Engineer: An arginine sits midway along the target strand at this site, offering both a charge and a long stem to lean on. The protein is arsenate reductase (glutaredoxin) from Campylobacterales, possibly just one domain, and the binder is a nanobody, numbered sequentially along its chain.

Target: MNVTIWHNEACSKSNAALTYLENKNLNIRIIKYLENTPSILEIENFLKLSGMKAKDLFRSTEALYEELKIVSILDEKELISILNANATLIQRPVIITENAAVLARPFEKLSDLI

Starting binder: QVQLVESGGGLVQAGGSLRLSCAASRSILGLKKMGWYRQAPGKQRELVADISSDGTINYADSVKGRFTIARDNAKNTAYLQMNSLKPEDTAVYYCNAIEEGRSIYRLWGQGTQVTVSS

In silico complex, binder last:
Amino acid sequence: MNVTIWHNEACSKSNAALTYLENKNLNIRIIKYLENTPSILEIENFLKLSGMKAKDLFRSTEALYEELKIVSILDEKELISILNANATLIQRPVIITENAAVLARPFEKLSDLI
Amino acid sequence: QVQLVESGGGLVQAGGSLRLSCAASRSILGLKKMGWYRQAPGKQRELVADISSDGTINYADSVKGRFTIARDNAKNTAYLQMNSLKPEDTAVYYCNAIEEGRSIYRLWGQGTQVTVSS
């Protein structure tokens, strides 16, 4: 089984998810999304597989979230473009399989998936 | 995708030796790291040894001085020479590789059983 994680090494929840996946017999694709930002298509695919709206993927605790007034933006394509342009606004960890995807917050979303 | 196939496992008496091989489906020159992990029943998978593309080698403390890792780039293969085997070395041994590019791939073989009898 192949799995992709959008990973931040400085994030305890992201590290816990990666450790969990490494204890399975899985081939793991690790995207350090702060260094190698997911494309618009990759973000769209995640939202499709997870059933999430783009706004749900934003880190609302970032200063840039308030600065850009994300809460007031309704256009889905605009929100996706902002995520693609500002990787620090993307929540982690994101876990993607062939047929499903989750934001592993809480962790049970990951353990229920795999 | 690089695929990894282990071989060389089996049953051996304590004090004996085995050599594990991990053959890659294509050139290993692009692999940042190759190595071996093992998992005994009811335990977590643990690092045994790894070797980086720059030649840096790491061993678990429990195997230092008894196990030797090498990679043969011409044969696209990593080897684990296991000497002075102990019953505590009994486990499934998994080859692992790290391929780096735009993404990092952590790739695993199917595993090979090593059983050390007393």

How do they meet?

Analyst: All structures and outcomes here are inferred by computation, and none is measured. The binder's CDR3 loop runs along that strand, with I104 and R106 making backbone hydrogen bonds to the target's I30 and I28. Binder S103 and Y105 lie against the arginine, target R29. Binder R102 reaches target N36, L107 rests on N27, and framework W108 hydrogen-bonds to L26 and N27. This design is our first reference.

Engineer: Up, down or flat: predicted binding after S to T at position 103?

Analyst: Down. The binder's serine touches and hydrogen-bonds to target R29. Threonine keeps the hydroxyl and adds a methyl, yet the variant has no convincing placement, so contacts cannot explain the drop.

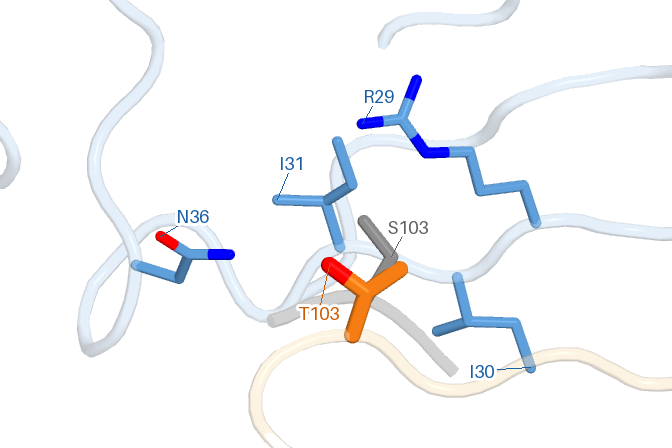
S to T at binder position 103 near target R29, I30, I31 and N36, with the old side chain gray, the new one orange and the target blue. Only one of the repeated predictions is pictured each time, with dashes for its possible hydrogen bonds; only those that persist from model to model count as bonds in the text.

Engineer: I'd welcome your opinion on whether R to N at position 106 pushes predicted affinity up or down.

Analyst: Down. The binder's arginine forms a salt bridge with E22, on a target helix, and packs against E22 and I30. Asparagine, which yields no reliable pose, probably lacks the reach and nonpolar surface to replace it.

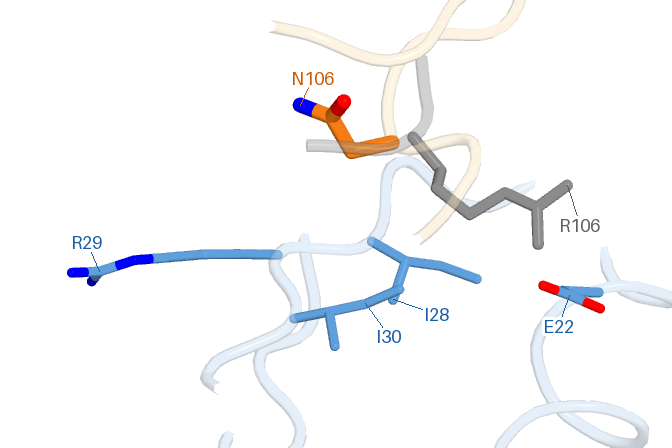
R to N at position 106, laid onto the earlier pose beside target E22, I28, R29 and I30.

Engineer: Is Y to G at position 105 likely to strengthen binding?

Analyst: No, it probably weakens it. The tyrosine lies against target R29, and with glycine no dependable complex emerges. Losing the ring and loosening the backbone could both contribute.

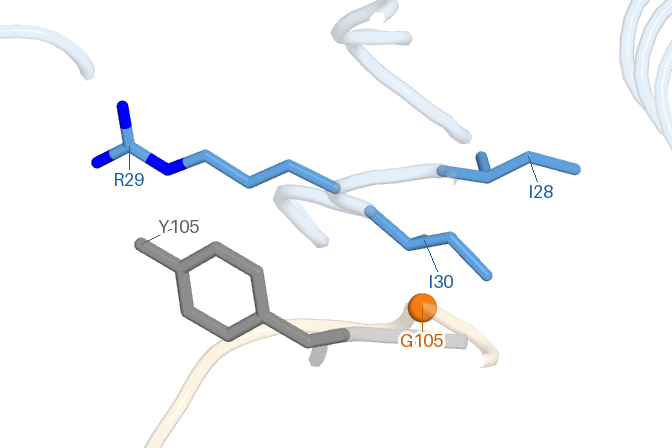
Y to G at position 105, overlaid on the earlier pose near target I28, R29 and I30.

Engineer: Real talk, is S to T at position 103 with R to I at position 106 bad news for binding?

Analyst: No, good news: predicted binding rises, and the pair becomes the reference. T103 rests on target R29 without the serine's hydrogen bond. I106 gives up the salt bridge, keeps the backbone bond and the packing on target E22 and I30, and adds packing on I28. Since T103 alone does worse, isoleucine makes the difference in this pairing, probably by covering a nonpolar patch. It is not tested without T103.

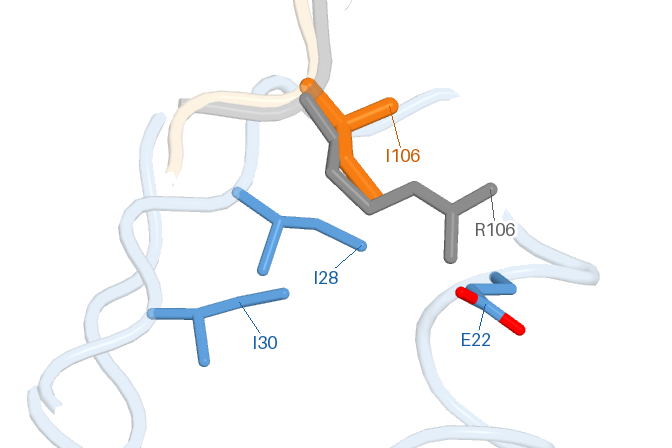
R to I at position 106 with target E22, I28 and I30.

Engineer: Up, down or flat: modelled binding after I to M at position 106?

Analyst: Down. Methionine keeps the contacts with target E22 and I28 but loses I30. An unbranched, flexible chain seems to cover this patch less fully.

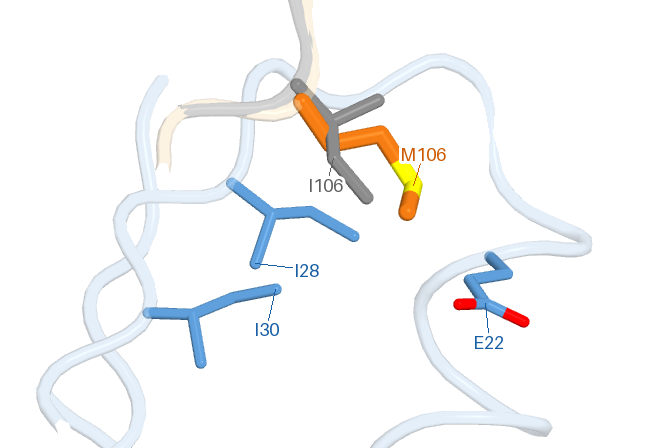
I to M at position 106 beside target E22, I28 and I30.

Engineer: Which way does predicted affinity go with Y to I at position 105 plus L to F at position 107?

Analyst: Down. I105 still meets target R29, but F107 only grazes N27, where leucine sits snugly. Binder I106 loses its packing on target E22 and I28. New hydrogen bonds, from binder T103 to target R29 and a backbone bond linking binder R45 with target N23, apparently don't compensate. Neither swap can be blamed alone.

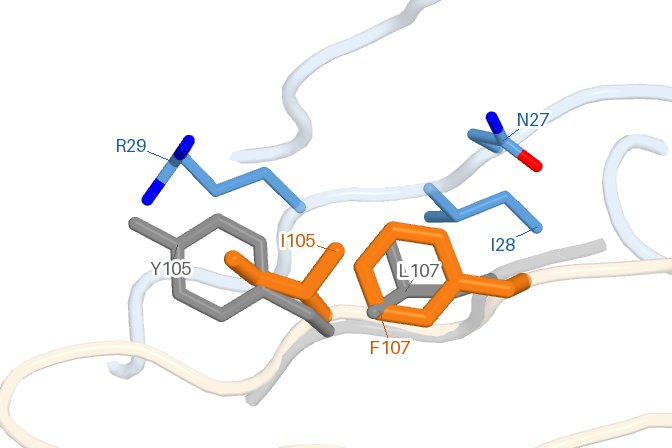
Y to I at position 105 and L to F at position 107, with target N27, I28 and R29.

Engineer: Is Y to R at position 105 with I to T at position 106 likely to strengthen binding?

Analyst: No, it probably weakens it greatly, and no credible pose remains. The new arginine would put positive charge where tyrosine meets target R29, while threonine would bring a hydroxyl to the I28 and I30 patch. Either could be responsible.

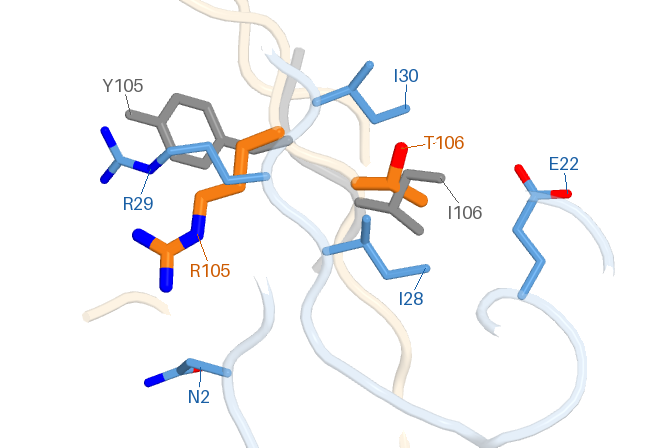
Y to R at position 105 and I to T at position 106, with target N2, E22, I28, R29 and I30.

Engineer: Is I to F at position 104 bad news for binding?

Analyst: Yes, predicted binding suffers badly. The isoleucine both packs against target I30 and pairs with its backbone, whereas the phenylalanine variant finds no settled position. The ring may be too bulky for that close pairing.

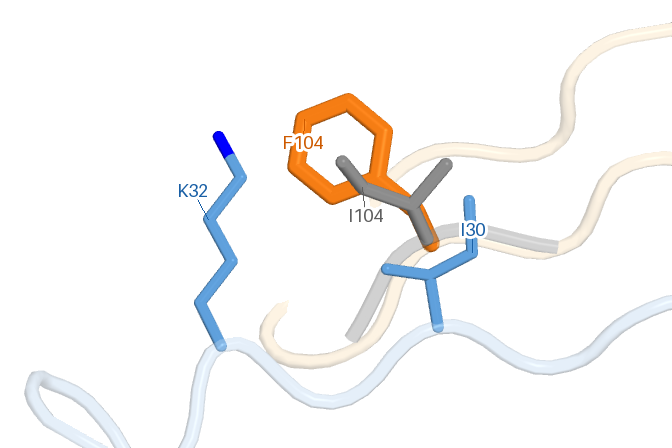
I to F at position 104 near target I30 and K32.

Engineer: Up, down or flat: computed binding after G to S at position 30 and I to L at position 106?

Analyst: Down. The binder's position 30, in CDR1, has no lasting target contact either way, and leucine keeps all of isoleucine's contacts. These don't explain the loss, and the swaps can't be separated.

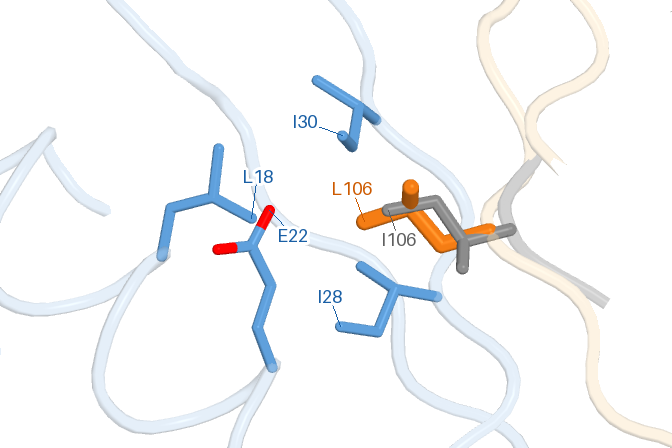
I to L at position 106 with target L18, E22, I28 and I30.

Engineer: What's your opinion: does Y to F at position 105 push predicted affinity up or down?

Analyst: Neither direction, it seems. Phenylalanine lies against target R29 as tyrosine does, suggesting that the hydroxyl adds little. The reference keeps tyrosine.

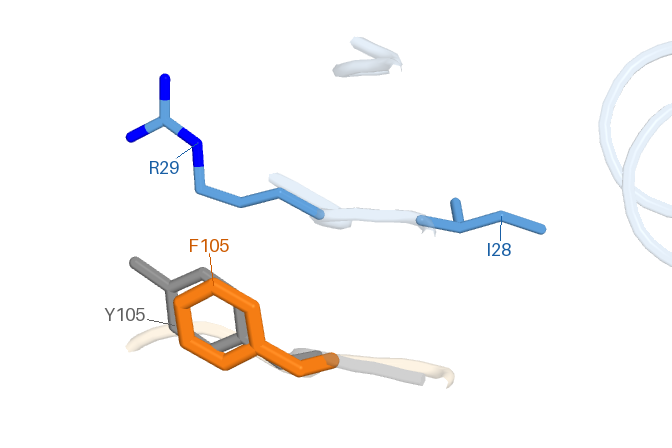
Y to F at position 105 beside target I28 and R29.

Engineer: Is L to S at position 29 of the binder likely to strengthen binding?

Analyst: Yes, likely, and S29 joins the reference. Neither residue at this CDR1 position steadily touches the target. An indirect effect on loop shape is possible, but the contacts offer no explanation.

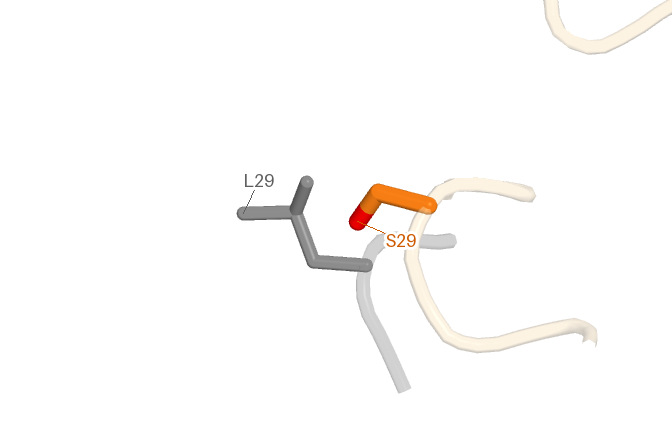
L to S at binder position 29, with no target residue close enough to draw.

Engineer: Real talk, is R to S at position 102 with I to N at position 106 bad news?

Analyst: Yes, predicted binding falls steeply, with no trustworthy pose. R102 only brushes target N36 in the reference, while I106 packs on E22, I28 and I30. That makes asparagine the likelier cause, though this round doesn't isolate it.

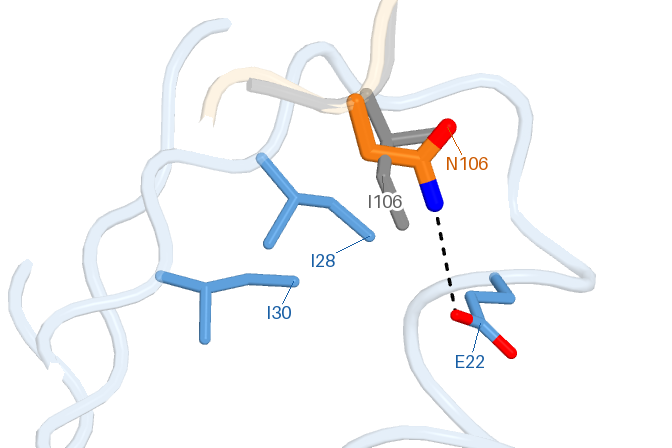
I to N at position 106 near target E22, I28 and I30.

Engineer: Up, down or flat: predicted binding after I to T at position 104?

Analyst: Down. Threonine preserves the backbone bond and packing with target I30, but binder I106 loses touch with target I28. A smaller, more polar branch may seat the loop less well.

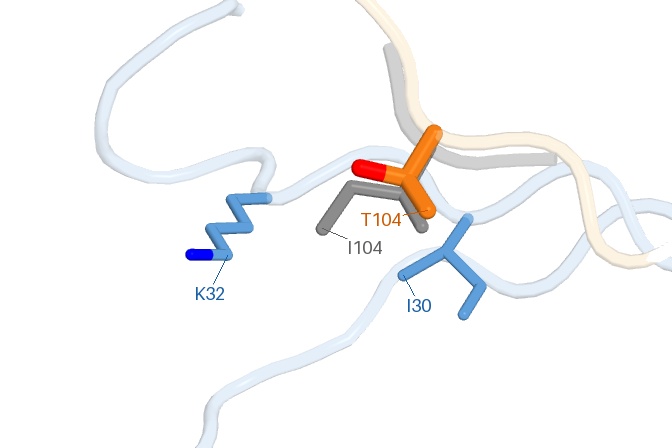
I to T at position 104 with target I30 and K32.

Engineer: Would you expect L to F at position 31 of the binder to push affinity up or down?

Analyst: Up, by prediction, so F31 enters the reference. This CDR1 position makes no steady target contact before or after, and binder L107 even loses its packing on target N27. The contacts leave the gain unexplained.

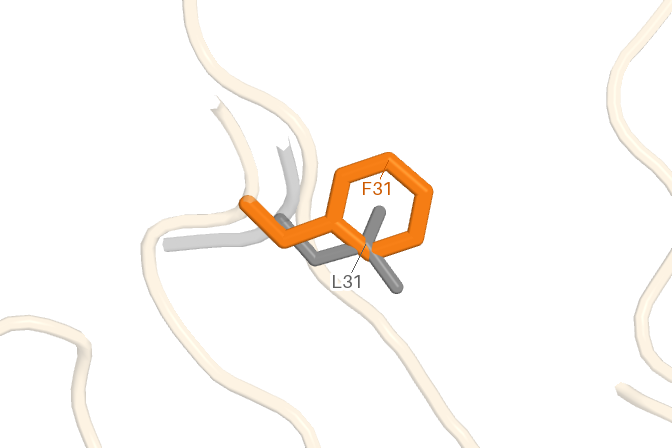
L to F at binder position 31, with no target residue near enough to show.

Engineer: Is I to N at position 106, by itself, likely to strengthen binding?

Analyst: No, it probably weakens it sharply. Isoleucine's hold on target E22, I28 and I30 gives way to no reliable placement. A short polar amide seems ill suited to this patch, as in the earlier rounds with asparagine.

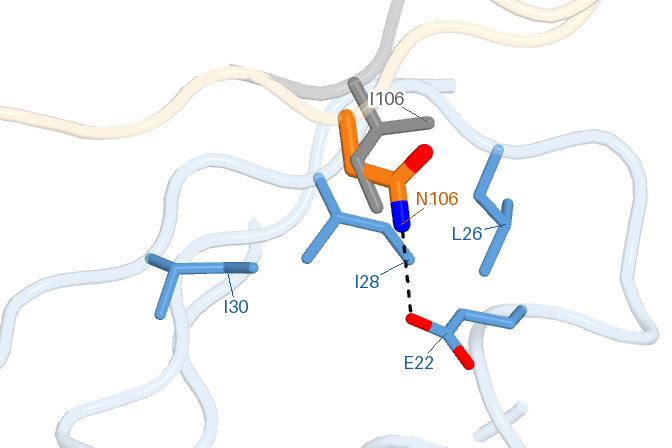
I to N at position 106 beside target E22, L26, I28 and I30.

Engineer: Is L to S at position 107 bad news for binding?

Analyst: Yes, modelled binding suffers. Both residues only skim target N27, while binder R45, in the framework, trades packing on target N25 for a hydrogen bond. Leucine may help position nearby residues, but that is uncertain.

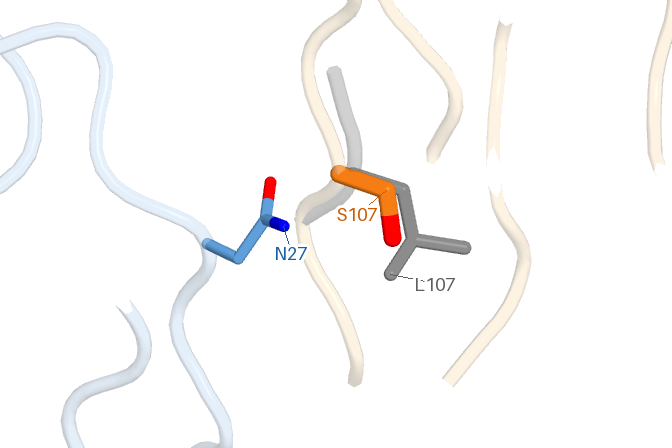
L to S at position 107 near target N27.

Engineer: Up, down or flat: predicted binding after I to S at position 104 and I to L at position 106?

Analyst: Far down, with no convincing complex. Both isoleucines pack on target I30 and make backbone bonds to the strand. Serine removes much of that nonpolar surface and leucine shifts the branch point, but their separate effects are unknown.

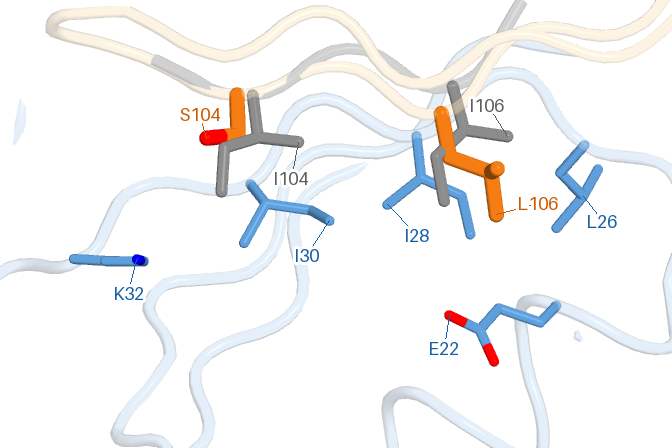
I to S at position 104 and I to L at position 106, with target E22, L26, I28, I30 and K32.

Engineer: Which design comes out best overall?

Analyst: The reference carrying S29, F31, T103 and I106. It is predicted to bind far better than the start, with moderate confidence in its interface.

Final binder: QVQLVESGGGLVQAGGSLRLSCAASRSISGFKKMGWYRQAPGKQRELVADISSDGTINYADSVKGRFTIARDNAKNTAYLQMNSLKPEDTAVYYCNAIEEGRTIYILWGQGTQVTVSS

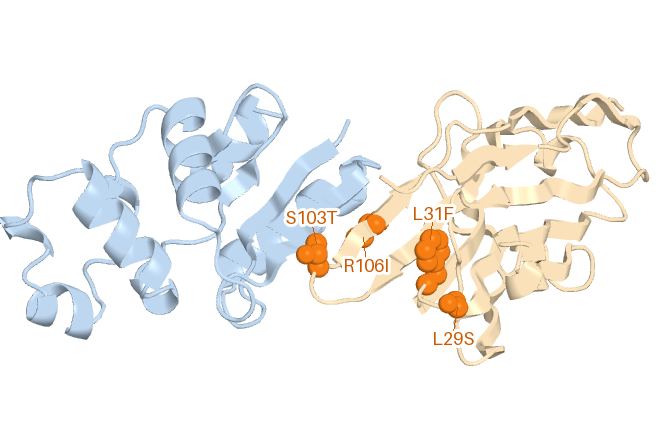
The whole final complex, with the target pale blue, the binder pale orange and side chains that differ from the start as orange spheres.

Engineer: What does this target want from a binder?

Analyst: The predictions favor a CDR3 that pairs its backbone with target I30 and I28 through positions 104 and 106. Isoleucine does best among the residues tried at both, probably because its compact, nonpolar branch suits the target's own isoleucines. At 106, with T103 present, it outdoes even an arginine that bridges to target E22.

Against target R29, they favor an aromatic ring at 105, tyrosine or phenylalanine, while threonine at 103 has support only alongside I106. At the edges, binder R102 hydrogen-bonds to target N36, R45 leans on N25, and W108 packs on N25 and L26 with a backbone bond to N27. Binder L107, S29 and F31 are favored for reasons the contacts don't reveal.

The predictions argue against a bulky ring or a small polar residue at 104, glycine at 105, asparagine or methionine at 106, and serine at 107.